# Editing a nanobody against an ArsR-family regulator

The nanobody covered a surface of helices, strands and connecting loops on its target, an ArsR-family DNA-binding transcriptional regulator from Rhodospirillaceae. All structures and effects on binding were computed predictions, not measurements.

Target sequence: MNVNVDRLHEHTARAAALLKALGNDRRLLILCSLVDGEKTVGELETKVGLGQSALSQHLARLRRDGLVATRRAAQHIHYRLASTDVLAVIETLAALYCPGGAGPDGLMRGGPPEAPGETAPKGGG

Starting nanobody: QVQLVESGGGLVQPGGSLRLSCAASGFTSSLKVVAWFRQAPGKEREGVSWLITFNGSATYVDSVKDRFTISRHNANNTVYLQMNMLKPEDTAIYYCAAIAGNGHIYKEEDYNYWGQGTQVTVSS

The predicted pose of the binder on its target:
Amino acid sequence: MNVNVDRLHEHTARAAALLKALGNDRRLLILCSLVDGEKTVGELETKVGLGQSALSQHLARLRRDGLVATRRAAQHIHYRLASTDVLAVIETLAALYCPGGAGPDGLMRGGPPEAPGETAPKGGG
Amino acid sequence: QVQLVESGGGLVQPGGSLRLSCAASGFTSSLKVVAWFRQAPGKEREGVSWLITFNGSATYVDSVKDRFTISRHNANNTVYLQMNMLKPEDTAIYYCAAIAGNGHIYKEEDYNYWGQGTQVTVSS
């Protein structure tokens, strides 16, 4: 049985590019912070503990790589996750390092609403 | 292989409510995002709401925020769209769609699976 080497190379290159983009603790924190909903630059500065200039450089890298997207809401730019590959990696990392249900930033307690009359998790928006 | 089947559409007066259902079957554990899109007469299809499956996080386009709620029942693999305070502008065919592999959440062309659509008509 022969493995298709060309297809392995394509997948490996994409996986490596993703891992390189995520292989920075600040960028990983930014991405984890966005899992529960979009955030403004100011909210991200507070959550991640970065100054505006450093944060902007990381956000530019993530946006260029297609991992986050922006939208304008009111008079602010909001950042949001754009890549399902990032979701898959974050889910795996949460399972490895946060097995008690803490999630990437403590979000595992907030699942989708399950039944009428129960307290629903806050939806993003 | 995943199949998506929408239901719950219909005719409703302005200010009314409808709940759409998207029943998923097949290899549903592969789904990363489930979303609702809509296409109004003479307009391009647009995204309405997105649900991230692993943590239940939801987002919405501004025009439906605070009126629509996307949710999921884990036991029956069904995603819902509760639509309240409906307006004539919400009249459209509503589609359930999902991404199973890699893809850009906000690009319609990256969605691998689509339902057939269900008509919602809001008329006075």
């Amino acid at each position: 049985m022969n493995v298709n080497v060309d297809r392995l190379h394509e997948h490996t290159a994409r996986a490596a590019a993703l891992l390189k983009a995520l292989g920075n603790d600040r960028r990983l924190l930014i991405l984890c912070s966005l899992v529960d909903g979009e955030k403004t630059v100011g909210e991200l500065e507070t959550k991640v503990g970065l100054g505006q200039s450093a944060l902007s450089q990381h956000l530019a890298r993530l946006r260029r790589d297609g991992l986050v997207a922006t939208r304008r809401a009111a008079q602010h730019i909001h950042y949001r996750l754009a890549s399902t590959d990032v979701l898959a990696v974050i889910e795996t990392l949460a399972a490895l390092y946060c097995p008690g249900g803490a999630g990437p930033d403590g979000l595992m307690r907030g699942g989708p609403p399950e039944a009428p009359g129960e307290t629903a998790p806050k939806g993003g928006g | 292989q995943v199949q998506l089947v929408e239901s719950g559409g219909g005719l409703v007066q302005p200010g009314g409510s409808l709940r759409l259902s998207c029943a998923a079957s097949g290899f549903t554990s592969s789904l990363k995002v489930v979303a609702w899109f809509r296409q109004a007469p003479g307009k391009e299809r647009e995204g309405v709401s997105w649900l991230i499956t692993f943590n239940g996080s939801a987002t919405y386009v501004d025009s439906v925020k605070d009126r629509f709620t996307i949710s999921r029942h884990n036991a029956n693999n069904t995603v819902y769209l509760q639509m309240n305070m409906l307006k004539p502008e919400d009249t459209a065919i509503y589609y359930c769609a999902a991404i199973a592999g890699n893809g850009h959440i906000y690009k319609e062309e990256d969605y691998n699976y689509w339902g057939q659509g269900t008509q919602v008509t809001v008329s006075s």

Residues were numbered sequentially along each chain, without an antibody scheme. Initially, the binder's CDR2 loop lay against target Val35, Asp36, Leu87 and Glu91, while CDR3 ran along target Arg80, Ala82 and Thr84. Each variant was built from and compared with the baseline, the best design up to that point.

1. The T59R/Y106H variant was predicted to bind far more weakly than the baseline. Binder Thr59 had made no consistent contact, whereas Tyr106 had rested against target Arg80. The variant could not be placed reliably on the target, so contacts could not explain the loss.

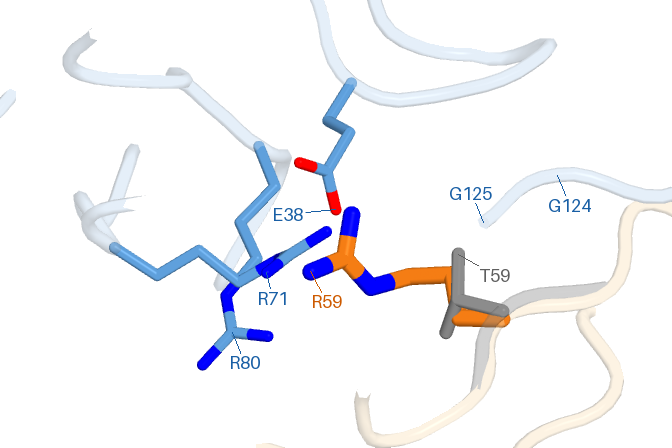
T59R overlaid on the baseline pose near target Glu38, Arg71 and Arg80, with the old side chain gray, the new one orange and target residues blue. Only one of the repeated predictions is pictured each time, with dashes for its possible hydrogen bonds; a bond that most other predictions lack is treated as absent in the text.

2. With G56P and H104D, predicted recognition of the target deteriorated sharply. Binder Pro56 gained a contact with target Pro113, and Asp104 met target Ala82 as histidine had, in a shifted pose. The contacts gave no clear cause, although a stiffened CDR2 or a carboxylate beside a nonpolar side chain may have been costly.

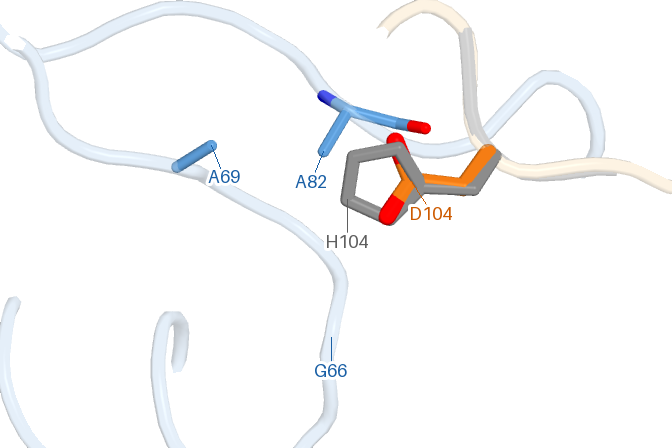
H104D beside target Gly66, Ala69 and Ala82.

3. The computed verdict on F54G/S57Y was detrimental. Removing the binder's Phe54 ring gave up packing against target Val35, Leu87 and Glu91. Tyr57 lay along target Asp36 and Gly37, hydrogen bonding to the backbone of Glu38 where serine had bonded to that of Val35. These contacts apparently did not make up for the lost ring.

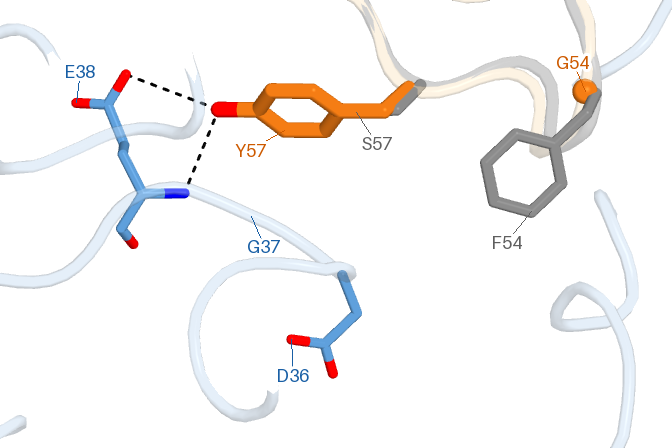
S57Y and F54G near target Asp36, Gly37 and Glu38, with the old binder overlaid on the new pose.

4. The S57A/N102S variant was predicted to bind more tightly and became the baseline. Binder Asn102 had only grazed the target, but in a shifted pose the shorter Ser102 hydrogen bonded to target Asp85. Ala57 stayed against target Asp36 while losing serine's bond to Val35. The new hydroxyl–carboxylate pairing plausibly helped, although neither edit was tested alone.

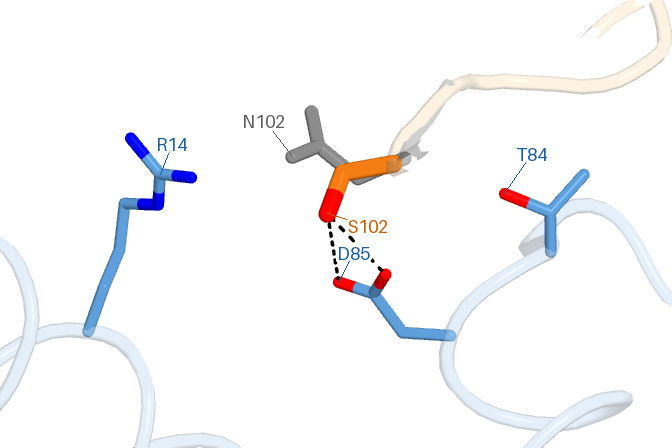
N102S beside target Arg14, Thr84 and Asp85.

5. Swapping in F54L and S102A left a weaker predicted binder. Binder Leu54 kept the ring's contacts with target Glu91 and Pro104 but no longer reached Val35. Ala102, lacking a hydroxyl, lost the bond to target Asp85. Either loss could have accounted for the decline.

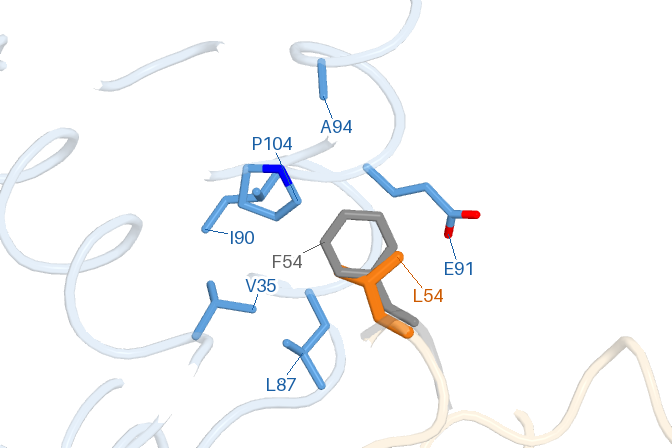
F54L near target Val35, Glu91 and Pro104.

6. The F54L/S102Y/I105F variant's modelled engagement faded greatly. Binder Leu54 again missed target Val35, and Tyr102 traded the bond to target Asp85 for packing against Arg14. Phe105 kept its backbone bond to target Ala82 and spread across Leu81 through Thr84 and Leu87. Touching more of the target did not rescue this combination.

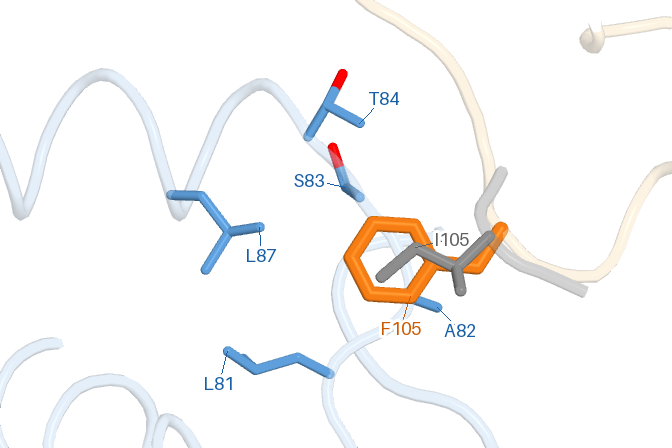
I105F among target Leu81, Ala82, Ser83, Thr84 and Leu87.

7. Against the baseline, I99S/H104F was predicted to bind much more weakly. Binder Ser99 scarcely reached target Thr84, which isoleucine had covered, while Phe104 met target Gly66 as well as Ala82. As the pose moved, binder Lys32 and Gly101 also lost Thr84, and Ser102 bonded to target Asp85 through its backbone instead of its hydroxyl. Disturbance around Thr84 was a plausible cause.

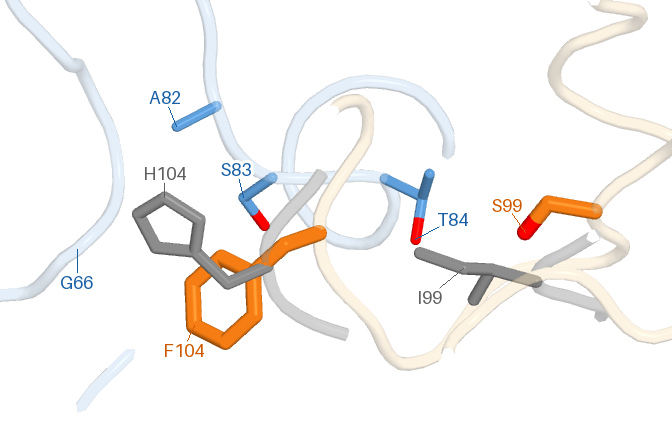
H104F and I99S near target Gly66, Ala82 and Thr84.

8. With A58K and Y106W, predicted recognition improved, and both edits were carried forward. Binder Trp106 retained tyrosine's contact with target Arg80, extended to Ala82 and hydrogen bonded to the Leu81 backbone. In the adjusted pose, binder Ser102 gained a bond to target Arg14, and binder Lys65 moved away from the similarly charged target Arg71. Position 58 made no consistent contact before or after, so the indole, with its broad face and hydrogen bond donor, was the likelier contributor.

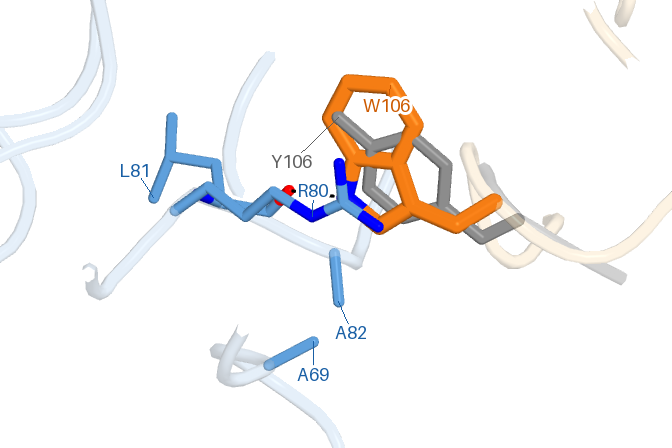
Y106W beside target Arg80, Leu81 and Ala82.

9. The F54E/N55I/H104M variant was computed to be strongly detrimental. Binder Glu54 replaced aromatic packing with a negative charge near target Glu91, a probable repulsion. Ile55 touched target Val35 but lost asparagine's bond to its backbone. Met104 added contacts with target Gly66 and Ser83, while binder Ser102 lost its bond to target Arg14.

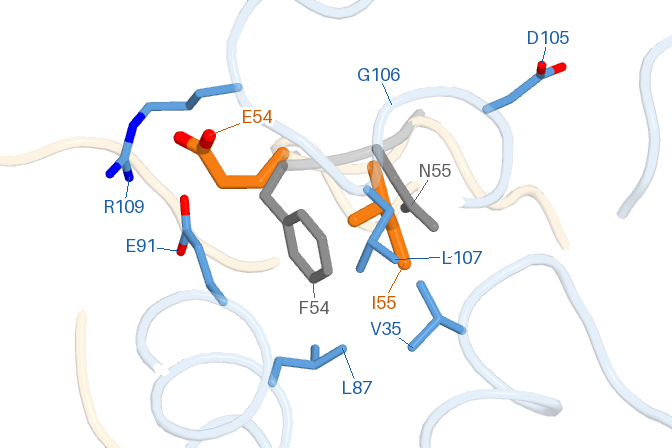
F54E and N55I near target Val35, Leu87 and Glu91, with the old binder overlaid on the new pose.

10. The F54Y/G101Q variant was expected to bind more loosely than the baseline. Binder Tyr54 kept target Val35 and Glu91 but exchanged Leu87 for Pro104, and Gln101 preserved the backbone bond to target Thr84. The added hydroxyl may have suited this largely nonpolar patch poorly, but the contacts did not settle which edit mattered.

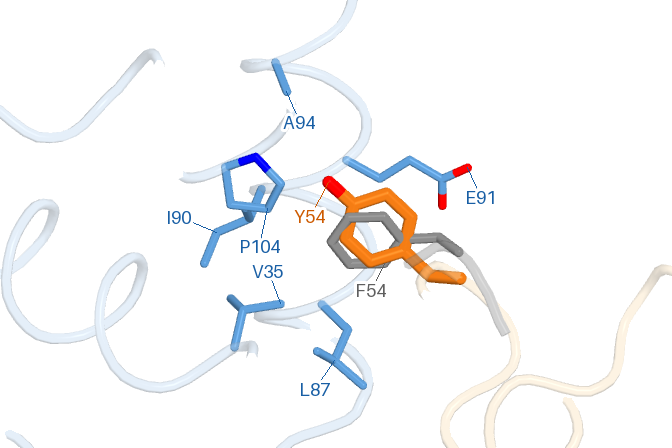
F54Y near target Val35, Leu87, Glu91 and Pro104.

11. Swapping in I52P, F54G and N55F gave a stronger predicted binder, which became the baseline. Binder Gly54 made little contact, but Phe55 settled against target Val35, Ile90, Glu91 and Ala94, and its backbone bonded to Glu91. Pro52 kept the contact with target Leu87, and binder Ala57 gained a main-chain bond to target Val35. F54G had accompanied a loss in variant 3; here a neighbouring ring apparently took over the hydrophobic patch.

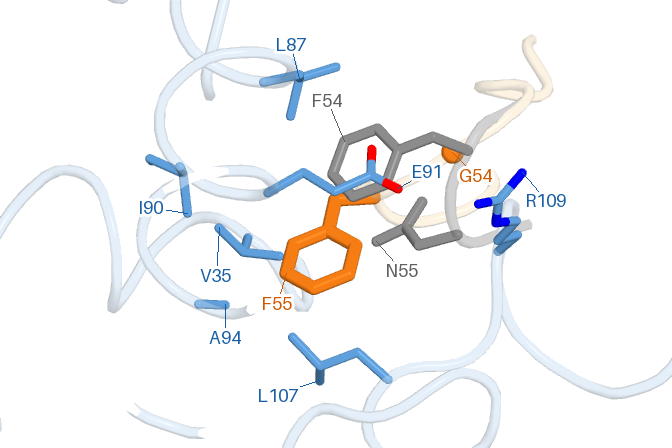
N55F and F54G near target Val35, Ile90, Glu91 and Ala94, with the old binder overlaid on the new pose.

12. The T53V/F55Y variant's predicted engagement remained about steady, and the baseline was kept. Binder position 53 had no lasting target contact with either residue. Tyr55 covered the same residues as phenylalanine, though without the backbone bond to target Glu91, suggesting that the site tolerated a hydroxyl.

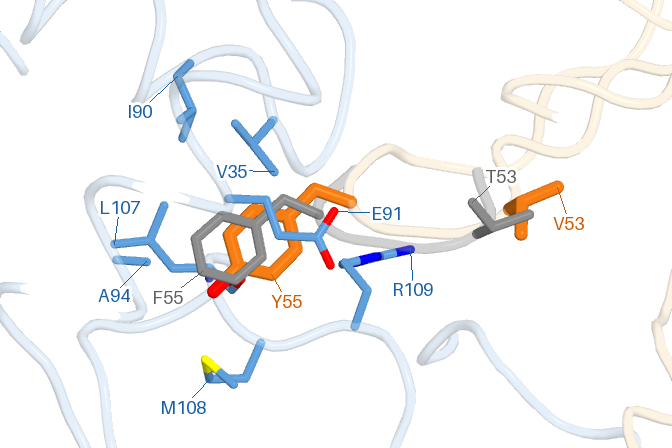
F55Y and T53V with target Val35, Ile90, Glu91 and Ala94.

13. Relative to the baseline, G56E/I105K was predicted to bind far more weakly. Binder Gly56 had lain just within reach of target Val35 and Leu87, and Ile105 had held target Ala82 through packing and a backbone bond. No dependable pose emerged, so a penalty for placing charges beside these nonpolar residues remained an inference.

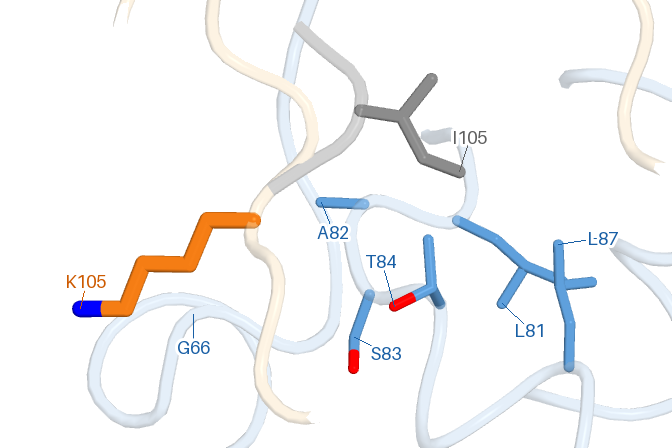
I105K overlaid on the baseline pose near target Leu81, Ala82 and Leu87.

14. With G101E and S102F, modelled recognition deteriorated. Binder Glu101 formed a salt bridge with target Arg7 but lost the backbone bond to Thr84. Phe102 leaned on target Arg14 in place of serine's bonds to Arg14 and Asp85. The new ion pair seemed insufficient to replace that polar network.

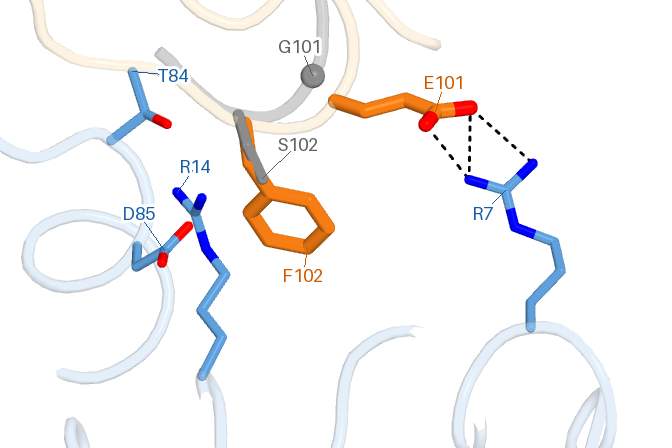
S102F and G101E near target Arg7, Arg14, Thr84 and Asp85.

15. The computed verdict on P52K/G101L/W106P was severely detrimental. The replaced binder residues had contacted target Leu87, Thr84 and the Arg80–Ala82 stretch, respectively. The variant's placement was too uncertain to interpret, though losing the indole and introducing a charge near Leu87 were both plausible liabilities.

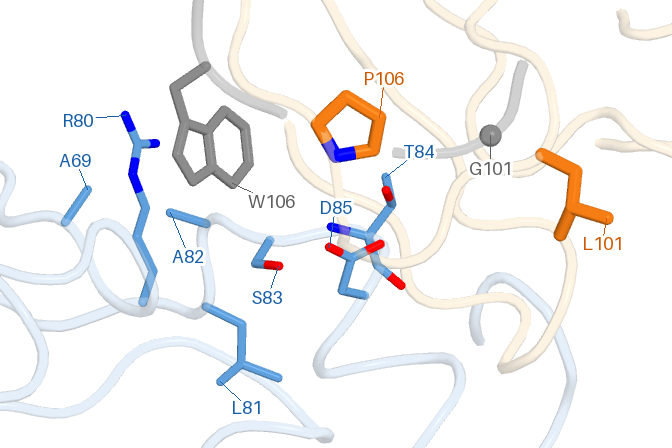
W106P and G101L overlaid on the baseline pose near target Arg80, Ala82 and Thr84.

16. The F55W/I105Q variant was expected to bind far more loosely than the baseline. Binder Trp55 additionally reached target Gly103 and Arg109 but lost the backbone bond to Glu91, while Gln105 added target Gly66. In the shifted pose, binder Ile99, His104 and Trp106 lost their packing against target Thr84, Ala82 and Arg80, respectively. The local gains appeared to come at the expense of the wider CDR3 fit.

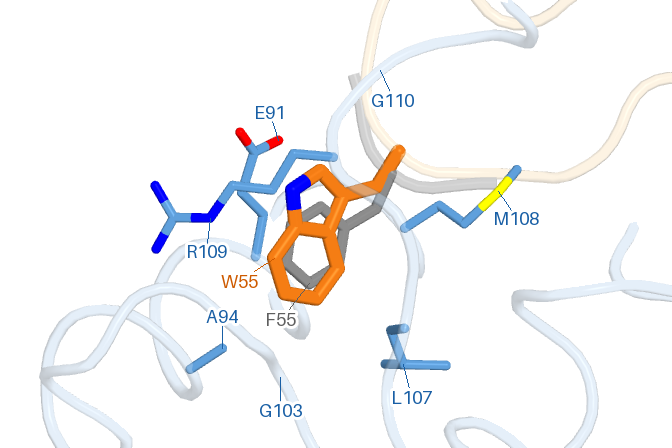
F55W near target Glu91, Ala94, Gly103 and Arg109.

## Final design

Variant 11 was the best overall and was predicted to bind far better than the starting nanobody. It carried I52P, F54G, N55F, S57A, A58K, N102S and Y106W.

Final sequence: QVQLVESGGGLVQPGGSLRLSCAASGFTSSLKVVAWFRQAPGKEREGVSWLPTGFGAKTYVDSVKDRFTISRHNANNTVYLQMNMLKPEDTAIYYCAAIAGSGHIWKEEDYNYWGQGTQVTVSS

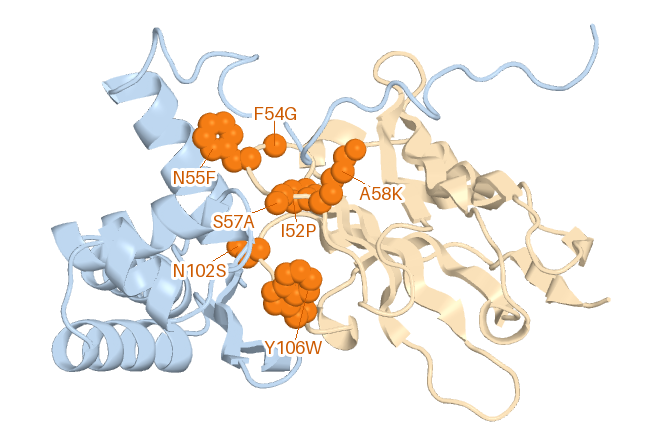
The final complex, with the target pale blue, the binder pale orange and side chains that differ from the start as orange spheres.

## What the predictions favored

Because edits always came in groups, preferences at single positions were inferred. In CDR2, the predictions favored an aromatic ring against target Val35, Ile90, Glu91 and Ala94. Binder Phe55 supplied it, with tyrosine about as good, alongside Pro52 on target Leu87 and small residues at binder positions 54, 56 and 57.

In CDR3, they favored backbone hydrogen bonds from binder Gly101, Gly103 and Ile105 to target Thr84 and Ala82, supported by packing from Ile99, His104 and the CDR1 residue Lys32. Binder position 102 suited a small hydroxyl bridging target Arg14 and Asp85, and position 106 a tryptophan along target Arg80–Ala82. The binder's framework Asp62, never edited, formed a salt bridge with target Arg71.

The predictions disfavored variants that removed the CDR2 ring without replacement, put an acid beside target Glu91 or charges against nonpolar patches, enlarged binder residues 101 or 102, or replaced Ile99, His104 or Ile105. Extra contacts generally did not compensate for disturbing the CDR3 fit.